# Mutating a minibinder against an RsmD-family RNA methyltransferase

The target was an RsmD-family RNA methyltransferase from Bacillota.

Target sequence: MRIIAGEMRGRQLKAVEGTLTRPTSDKVKGAIFNVLGDKVLDARVLDLFAGTGNLAIEALSRGSREAVLVEKSLNAHKVICENLEKVGVSPKAKLLLMDAFKYINRYPAEVFDLIFLDPPYHKELVSKAILTFKEHSYLAPFGVIVAETAKDEELNGDIFPFEIRKTGEYGDTKVWYLQRMDV

Starting minibinder sequence: QDEDEDEEEREERIEELRERLEELLEEKDDPELAEELMEYFDLAARIFKRNDVDQLVSFLEYVMEELQQ

Folding the sequences together gives this model.
Amino acid sequence: MRIIAGEMRGRQLKAVEGTLTRPTSDKVKGAIFNVLGDKVLDARVLDLFAGTGNLAIEALSRGSREAVLVEKSLNAHKVICENLEKVGVSPKAKLLLMDAFKYINRYPAEVFDLIFLDPPYHKELVSKAILTFKEHSYLAPFGVIVAETAKDEELNGDIFPFEIRKTGEYGDTKVWYLQRMDV
Amino acid sequence: QDEDEDEEEREERIEELRERLEELLEEKDDPELAEELMEYFDLAARIFKRNDVDQLVSFLEYVMEELQQ
């Protein structure tokens, strides 16, 4: 994996898994940030299932103001630490070793301009996170939720006040872009 | 201006958290786990030492939950 654009472009990121079967994240990441465009500038970012930090670090490289990365796996947490240090963005990042929903309960008053949801597939964690966000004002009025699922997953129709503004499919991955309707 | 004083306070807090981690790990008779977790704490502390302590508190809470197994 590598940073595609911004101040840190071309720098390499370590992966958590050592397998060769990982889907191409650079292609999907490129598409995501093309859709986001200028929304990354000066943004406060949440990466709620951070993995390697791939999405949050790209946002920081492209001019986001700060990012909160939440990851419950110790192995993944260590990789994120190494990536943040290697890239030089650690002053703008806050990394927490905890469960995603424990984070939301601990910090119920947070507000973010960009929220990345890339949880394990087929566990309804995207829908659960969106339902939790509607109980809190986590998404800023003009903010965007970027969610990744398997292409055969669905989001249910109970996502009000969020609406799906765009989707994209890339191999076995589907990306959903949600915004608030009630603003 | 007062950034140096704030960093000294954060480093003291980090050392307090480190000492607490050592105490928790001494209560377990598993030196390989203790060495691994102390290494991870020191890595995190080095990367985030001028940041707020929530990052290291979350690490301690993880360790406490793991040790309850």

All structures and binding outcomes described here were computed rather than measured.

## 1. Q55T

The sequence containing Q55T was predicted to bind about as tightly as the starting design. The mutation shortened a polar side chain in the binder's third helix. Neither version could be placed reliably on the target, so there were no contacts to compare, and the starting design remained the template.

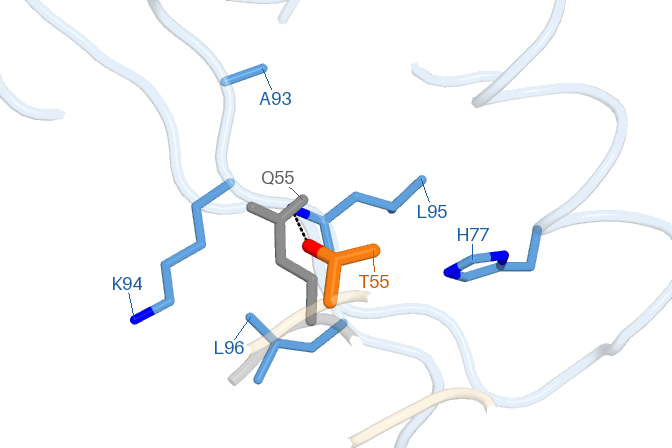
Q55T near target His77, Ala93, Lys94, Leu95 and Leu96, with the old side chain in gray, the new one in orange and target residues in blue. These views use one predicted model apiece and draw its polar contacts as dashes; a bond that most other predictions lack is treated as absent in the text.

## 2. Y40V + Q55K + Y62L

Predicted affinity for Y40V + Q55K + Y62L was compromised. The design traded aromatic rings in the second and third helices for smaller aliphatic groups and added a positive charge. With the binding position still uncertain, contacts could not explain the decline, and the mutations were dropped.

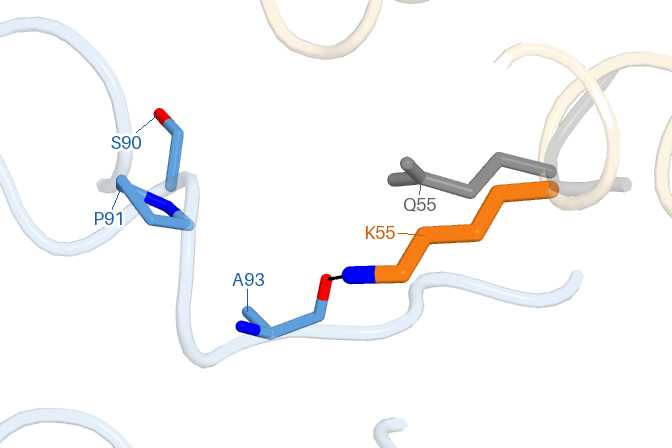
Q55K near target Ser90, Pro91 and Ala93, with the old binder overlaid on the new pose.

## 3. E35R

As a variant of the template, E35R was predicted to be about equally effective. Reversing this charge in the second helix left the binder without a dependable placement, and Glu35 stayed.

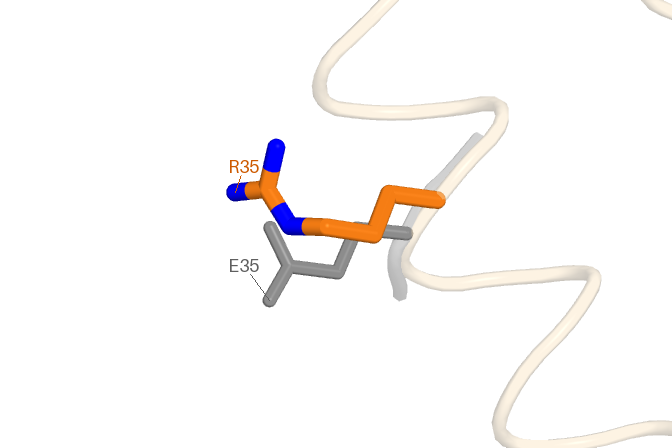
E35R, with no target residue close enough to be drawn.

## 4. D54E + E65K

The sequence containing D54E + E65K bound with essentially unchanged predicted tightness. One acidic side chain in the third helix grew longer and another became basic, but no clear binding arrangement emerged. Neither mutation was kept.

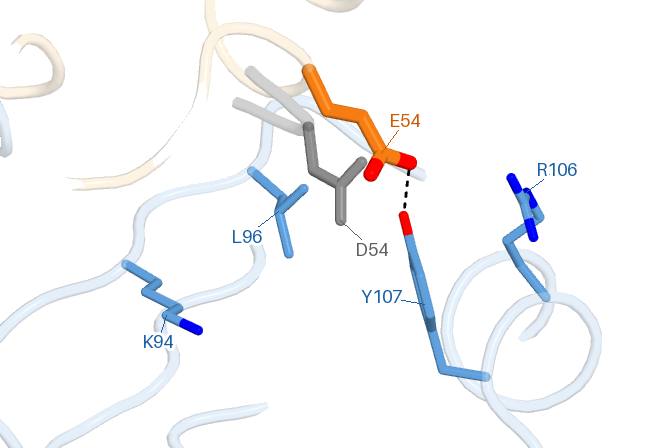
D54E near target Lys94, Leu96, Arg106 and Tyr107.

## 5. I47R

Predicted affinity for I47R was greatly improved, and the binder now took up a well-defined position. Arg47, in the second helix, lay against target Glu85 and formed a salt bridge with it. Isoleucine cannot pair with a charge, so this bridge plausibly helped settle the binder in one orientation.

The rest of the interface could now be read. Binder Tyr40 rested on the target helix carrying Leu74, His77, Lys78 and Cys81, while the binder's third helix ran beside the target strand containing Leu96 and Leu97. This design became the template.

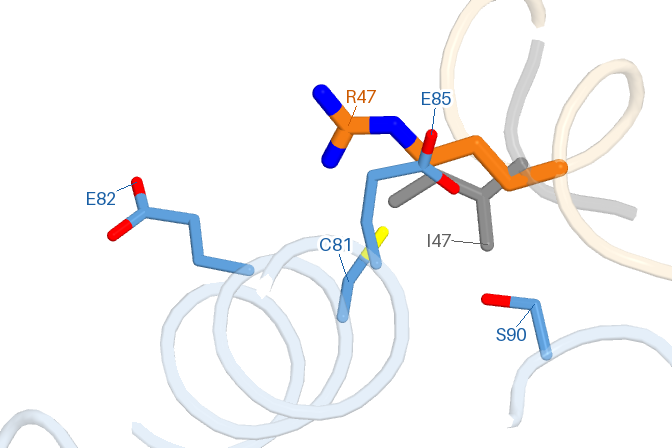
I47R near target Cys81, Glu82, Glu85 and Ser90.

## 6. S58T

As a variant of the template, S58T was a far weaker predicted binder. Ser58, in the third helix, had nestled against target Leu96 and Leu97 and hydrogen-bonded to the Leu97 backbone. With threonine, the binder no longer had a reliable placement.

Threonine retains the hydroxyl but adds a methyl group close to the main chain. The result suggested that this spot had little spare room, or demanded a hydroxyl angle that a branched residue could not easily adopt. Ser58 was retained.

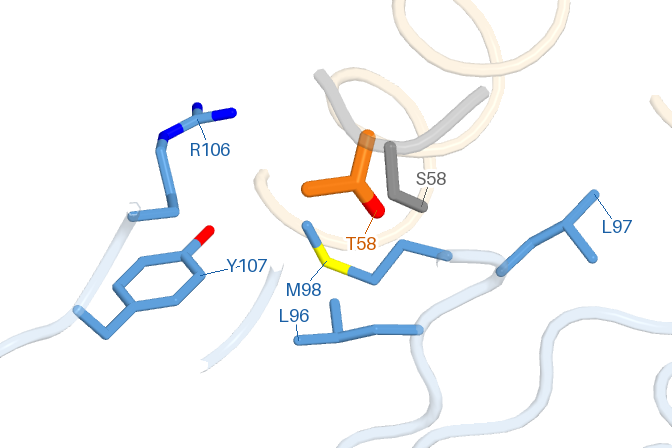
S58T near target Leu96, Leu97, Met98, Arg106 and Tyr107.

## 7. Q55F + S58F

The sequence containing Q55F + S58F was predicted to bind much more loosely. Binder Gln55 and Ser58 had both touched target Leu96, and the defined pose vanished when they became phenylalanines. Two large rings may have crowded the strand, and Phe58 could not supply serine's hydrogen bond. Their separate effects were unknown, and both were discarded.

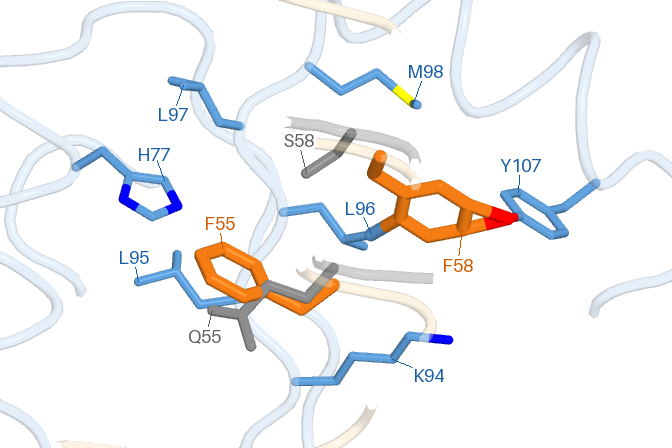
Q55F + S58F near target His77, Lys94, Leu95, Leu96, Leu97, Met98 and Tyr107.

## 8. A44Y + K49F + Y62F

Predicted affinity for A44Y + K49F + Y62F was severely compromised. In the template, Ala44 had made no persistent target contact, the loop residue Lys49 had grazed target Pro91, and Tyr62 had leaned on target Leu74 and Leu97.

The new design could not be docked with confidence. Added bulk at 44 or 49, or loss of the hydroxyl at 62, could have been responsible, but the contacts did not distinguish them. The template was unchanged.

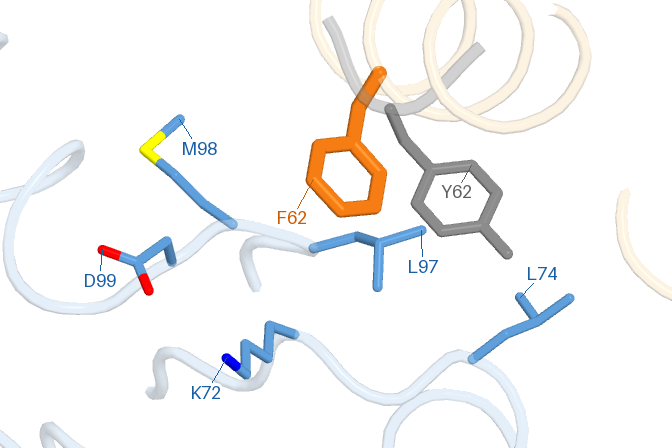
Y62F near target Lys72, Leu74, Leu97, Met98 and Asp99.

## 9. Y40L + S58R

As a variant of the template, Y40L + S58R was predicted to be much weaker. Binder Tyr40 had covered target Leu74, His77, Lys78 and Cys81, hydrogen-bonding to both the side chain and backbone of His77. Leucine offered neither a broad ring nor a hydroxyl, while arginine put a long, charged group where Ser58 had met the target strand. Either could have cost the binder its defined position, and neither was carried forward.

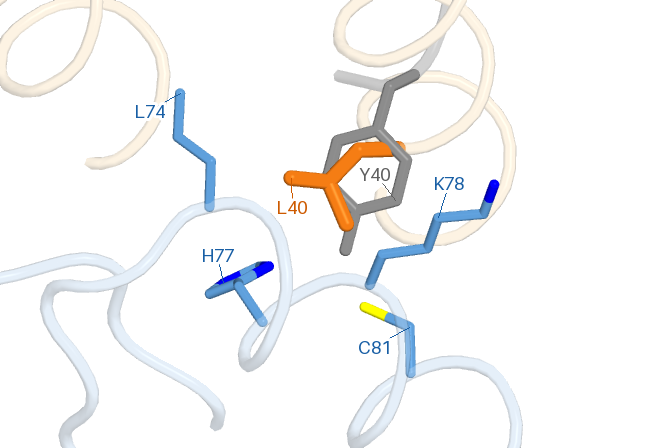
Y40L near target Leu74, His77, Lys78 and Cys81.

## 10. A44L + Q55T + V57E

The sequence containing A44L + Q55T + V57E was predicted to bind far more tightly and became the template. Leu44 reached target His77, with which alanine had made no lasting contact. Thr55 exchanged glutamine's packing against target Leu96 for a hydrogen bond to the Leu95 backbone. Glu57, like the valine before it, only brushed target Arg106.

Nearby, binder Phe48 gained contact with target Ala93, and Asn51 hydrogen-bonded to the Ala93 backbone and touched Lys94. Binder Asp52 lost its salt bridge to Lys94, while Asp54 and Phe59 parted from target Tyr107 and His77, respectively.

Filling a gap and engaging the strand's backbone were plausible benefits, though no single mutation could take the credit. Q55T alone had made little difference in design 1, but that binder had lacked a settled pose, so the result need not have transferred.

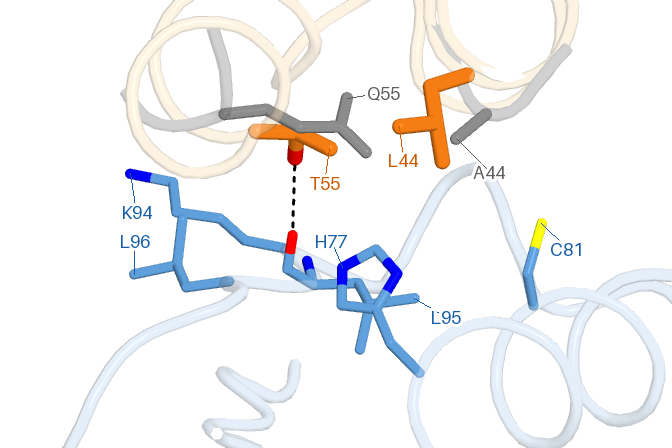
A44L + Q55T near target His77, Cys81, Lys94, Leu95 and Leu96.

## 11. F48H

Predicted affinity for F48H was compromised. Phe48, at the end of the second helix, had sat among target Cys81, Leu84, Ser90, Ala93 and Leu95, whereas histidine held no consistent contact. This largely nonpolar patch between helix and strand probably suited a hydrophobic ring better than a smaller, polar one that is costly to strip of water. Phe48 stayed.

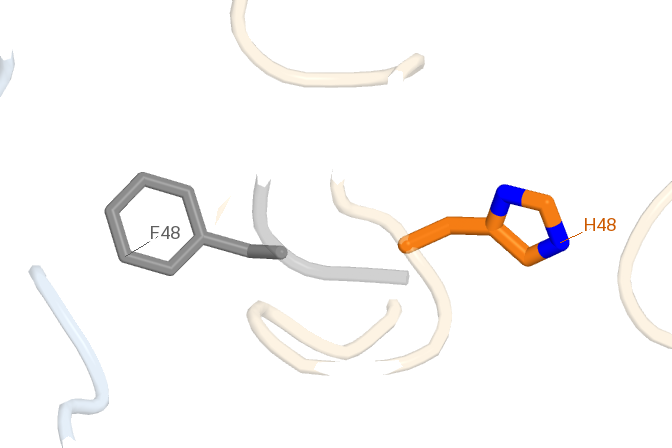
F48H, with the old binder overlaid on the new pose and no target residue close enough to be drawn.

## 12. Y40D

As a variant of the template, Y40D was a much weaker predicted binder and was set aside. Asp40 formed a salt bridge with target Lys78 but gave up tyrosine's packing along the target helix and its hydrogen bonds to His77. Binder Glu36 lost its own bridge to Lys78, so one charge pair merely replaced another, and Asn51 lost its hold on target Ala93 and Lys94.

New contacts from binder Leu37, Leu43 and Leu44 did not compensate. This single mutation suggested that tyrosine's broad surface and hydrogen bonding were worth much more here than a complementary charge.

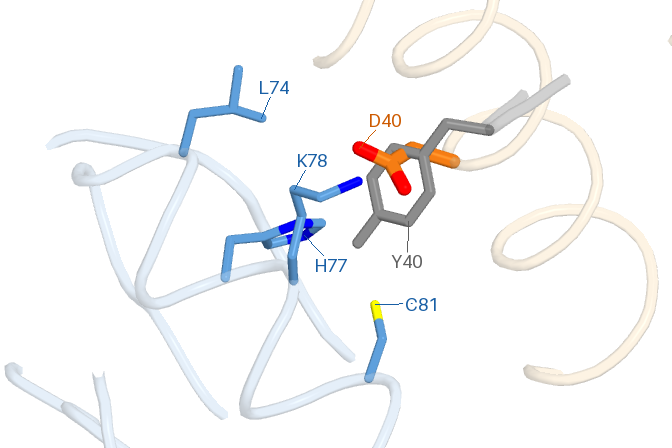
Y40D near target Leu74, His77, Lys78 and Cys81.

## 13. R47V + N51Q

The sequence containing R47V + N51Q was predicted to bind more tightly and became the template. Val47 packed against target Cys81 and Glu85, and its backbone hydrogen-bonded to target Ser90. Arginine's salt bridge was gone, but neighbouring binder Arg46 now paired with Glu85. Gln51 did not maintain asparagine's contacts with target Ala93 and Lys94.

Binder Leu44 gained contact with target Cys81 as Phe48 lost it, and Thr55 added packing against target Leu95. A compact residue at 47 may have allowed a closer fit while Arg46 met the need for charge, although the two mutations were not tested separately. The similar isoleucine had given no clear pose in the starting design, so any advantage of valine probably depended on the other mutations.

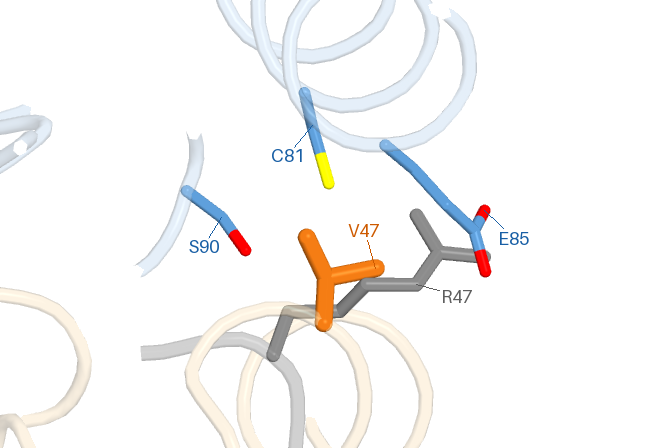
R47V near target Cys81, Glu85 and Ser90.

## 14. E39D

Predicted affinity for E39D was essentially unaltered. Neither acid engaged the target steadily from this second-helix position, which probably explained the tolerance. Binder Gln51 picked up hydrogen bonds to the backbones of target Ser90 and Ala93, but these brought no evident gain, and Glu39 was kept.

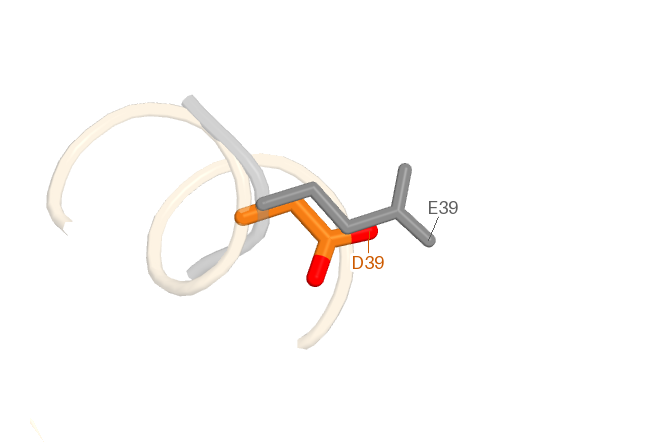
E39D, with no target residue near enough to be shown.

## 15. L43V

As a variant of the template, L43V was predicted to bind about equally well. Binder Leu43 had rested on target Cys81, which the shorter valine only just reached. That contact seemed to contribute little, perhaps because Tyr40, Leu44 and Val47 also surrounded the cysteine in the template. Leu43 remained.

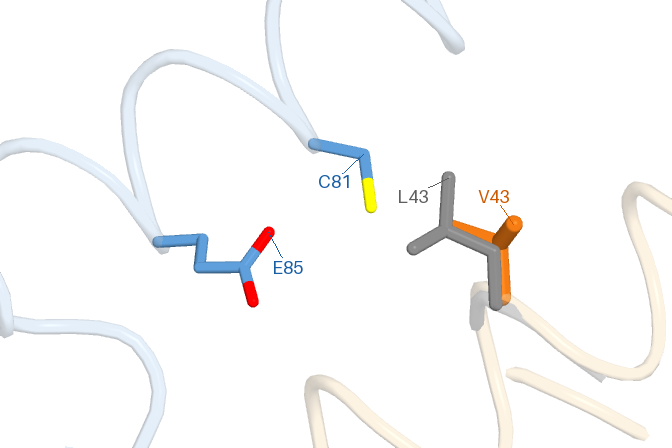
L43V near target Cys81 and Glu85.

## 16. Y40D + S58W + Y62N

The sequence containing Y40D + S58W + Y62N was predicted to bind far more loosely, with no trustworthy pose. It removed Tyr40 from the target helix, replaced Ser58 and its hydrogen bond to target Leu97 with a very large ring, and took away the packing of Tyr62 on target Leu74 and Leu97. The drop agreed with the earlier single mutations at 40 and 58, leaving the share of Y62N unknown. The design was not kept.

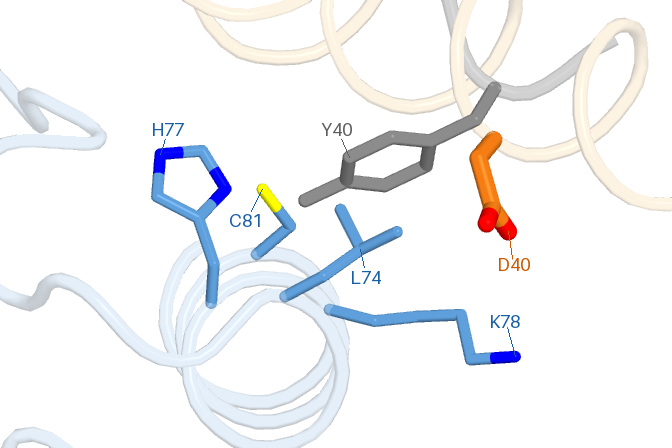
Y40D from the triple mutant, near target Leu74, His77, Lys78 and Cys81.

## What the target wants from a binder

The best design overall was design 13, carrying A44L + I47V + N51Q + Q55T + V57E relative to the start. It had a confidently modelled interface and far better predicted binding than the starting design.

Final sequence: QDEDEDEEEREERIEELRERLEELLEEKDDPELAEELMEYFDLLARVFKRQDVDTLESFLEYVMEELQQ

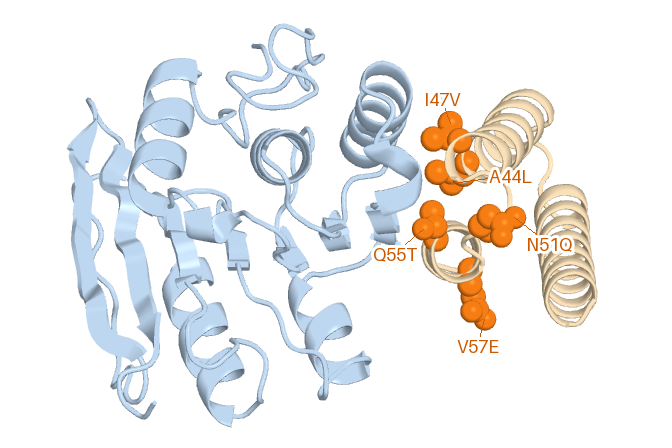
The final complex, with the target in pale blue, the binder in pale orange and side chains that differ from the start as orange spheres.

The predictions favored two binder helices covering a target helix and its neighbouring strand. Single mutations gave the clearest support to three binder residues: Tyr40, with a ring and hydroxyl for the surface around target His77; Phe48, with a nonpolar ring for target Leu84, Ala93 and Leu95; and Ser58, with a small, unbranched hydroxyl side chain for the target Leu97 backbone.

With less direct evidence, they favored aliphatic Leu44 and Val47 around target Cys81, Thr55 at the target Leu95 backbone, and aromatic Phe59 and Tyr62 over target Leu74 and Leu97. A binder arginine at 47 or 46 paired with target Glu85 in every improved design. Binder Glu36, Asp54, Glu61 and Glu65 complemented target Lys78, Lys94, Arg106 and Lys102, respectively, although none of these pairs was tested alone.

The predictions tolerated conservative mutations at binder positions 39 and 43. They argued against enlarging Ser58, putting a polar ring at 48, or trading Tyr40 for a smaller residue, even one that made a salt bridge.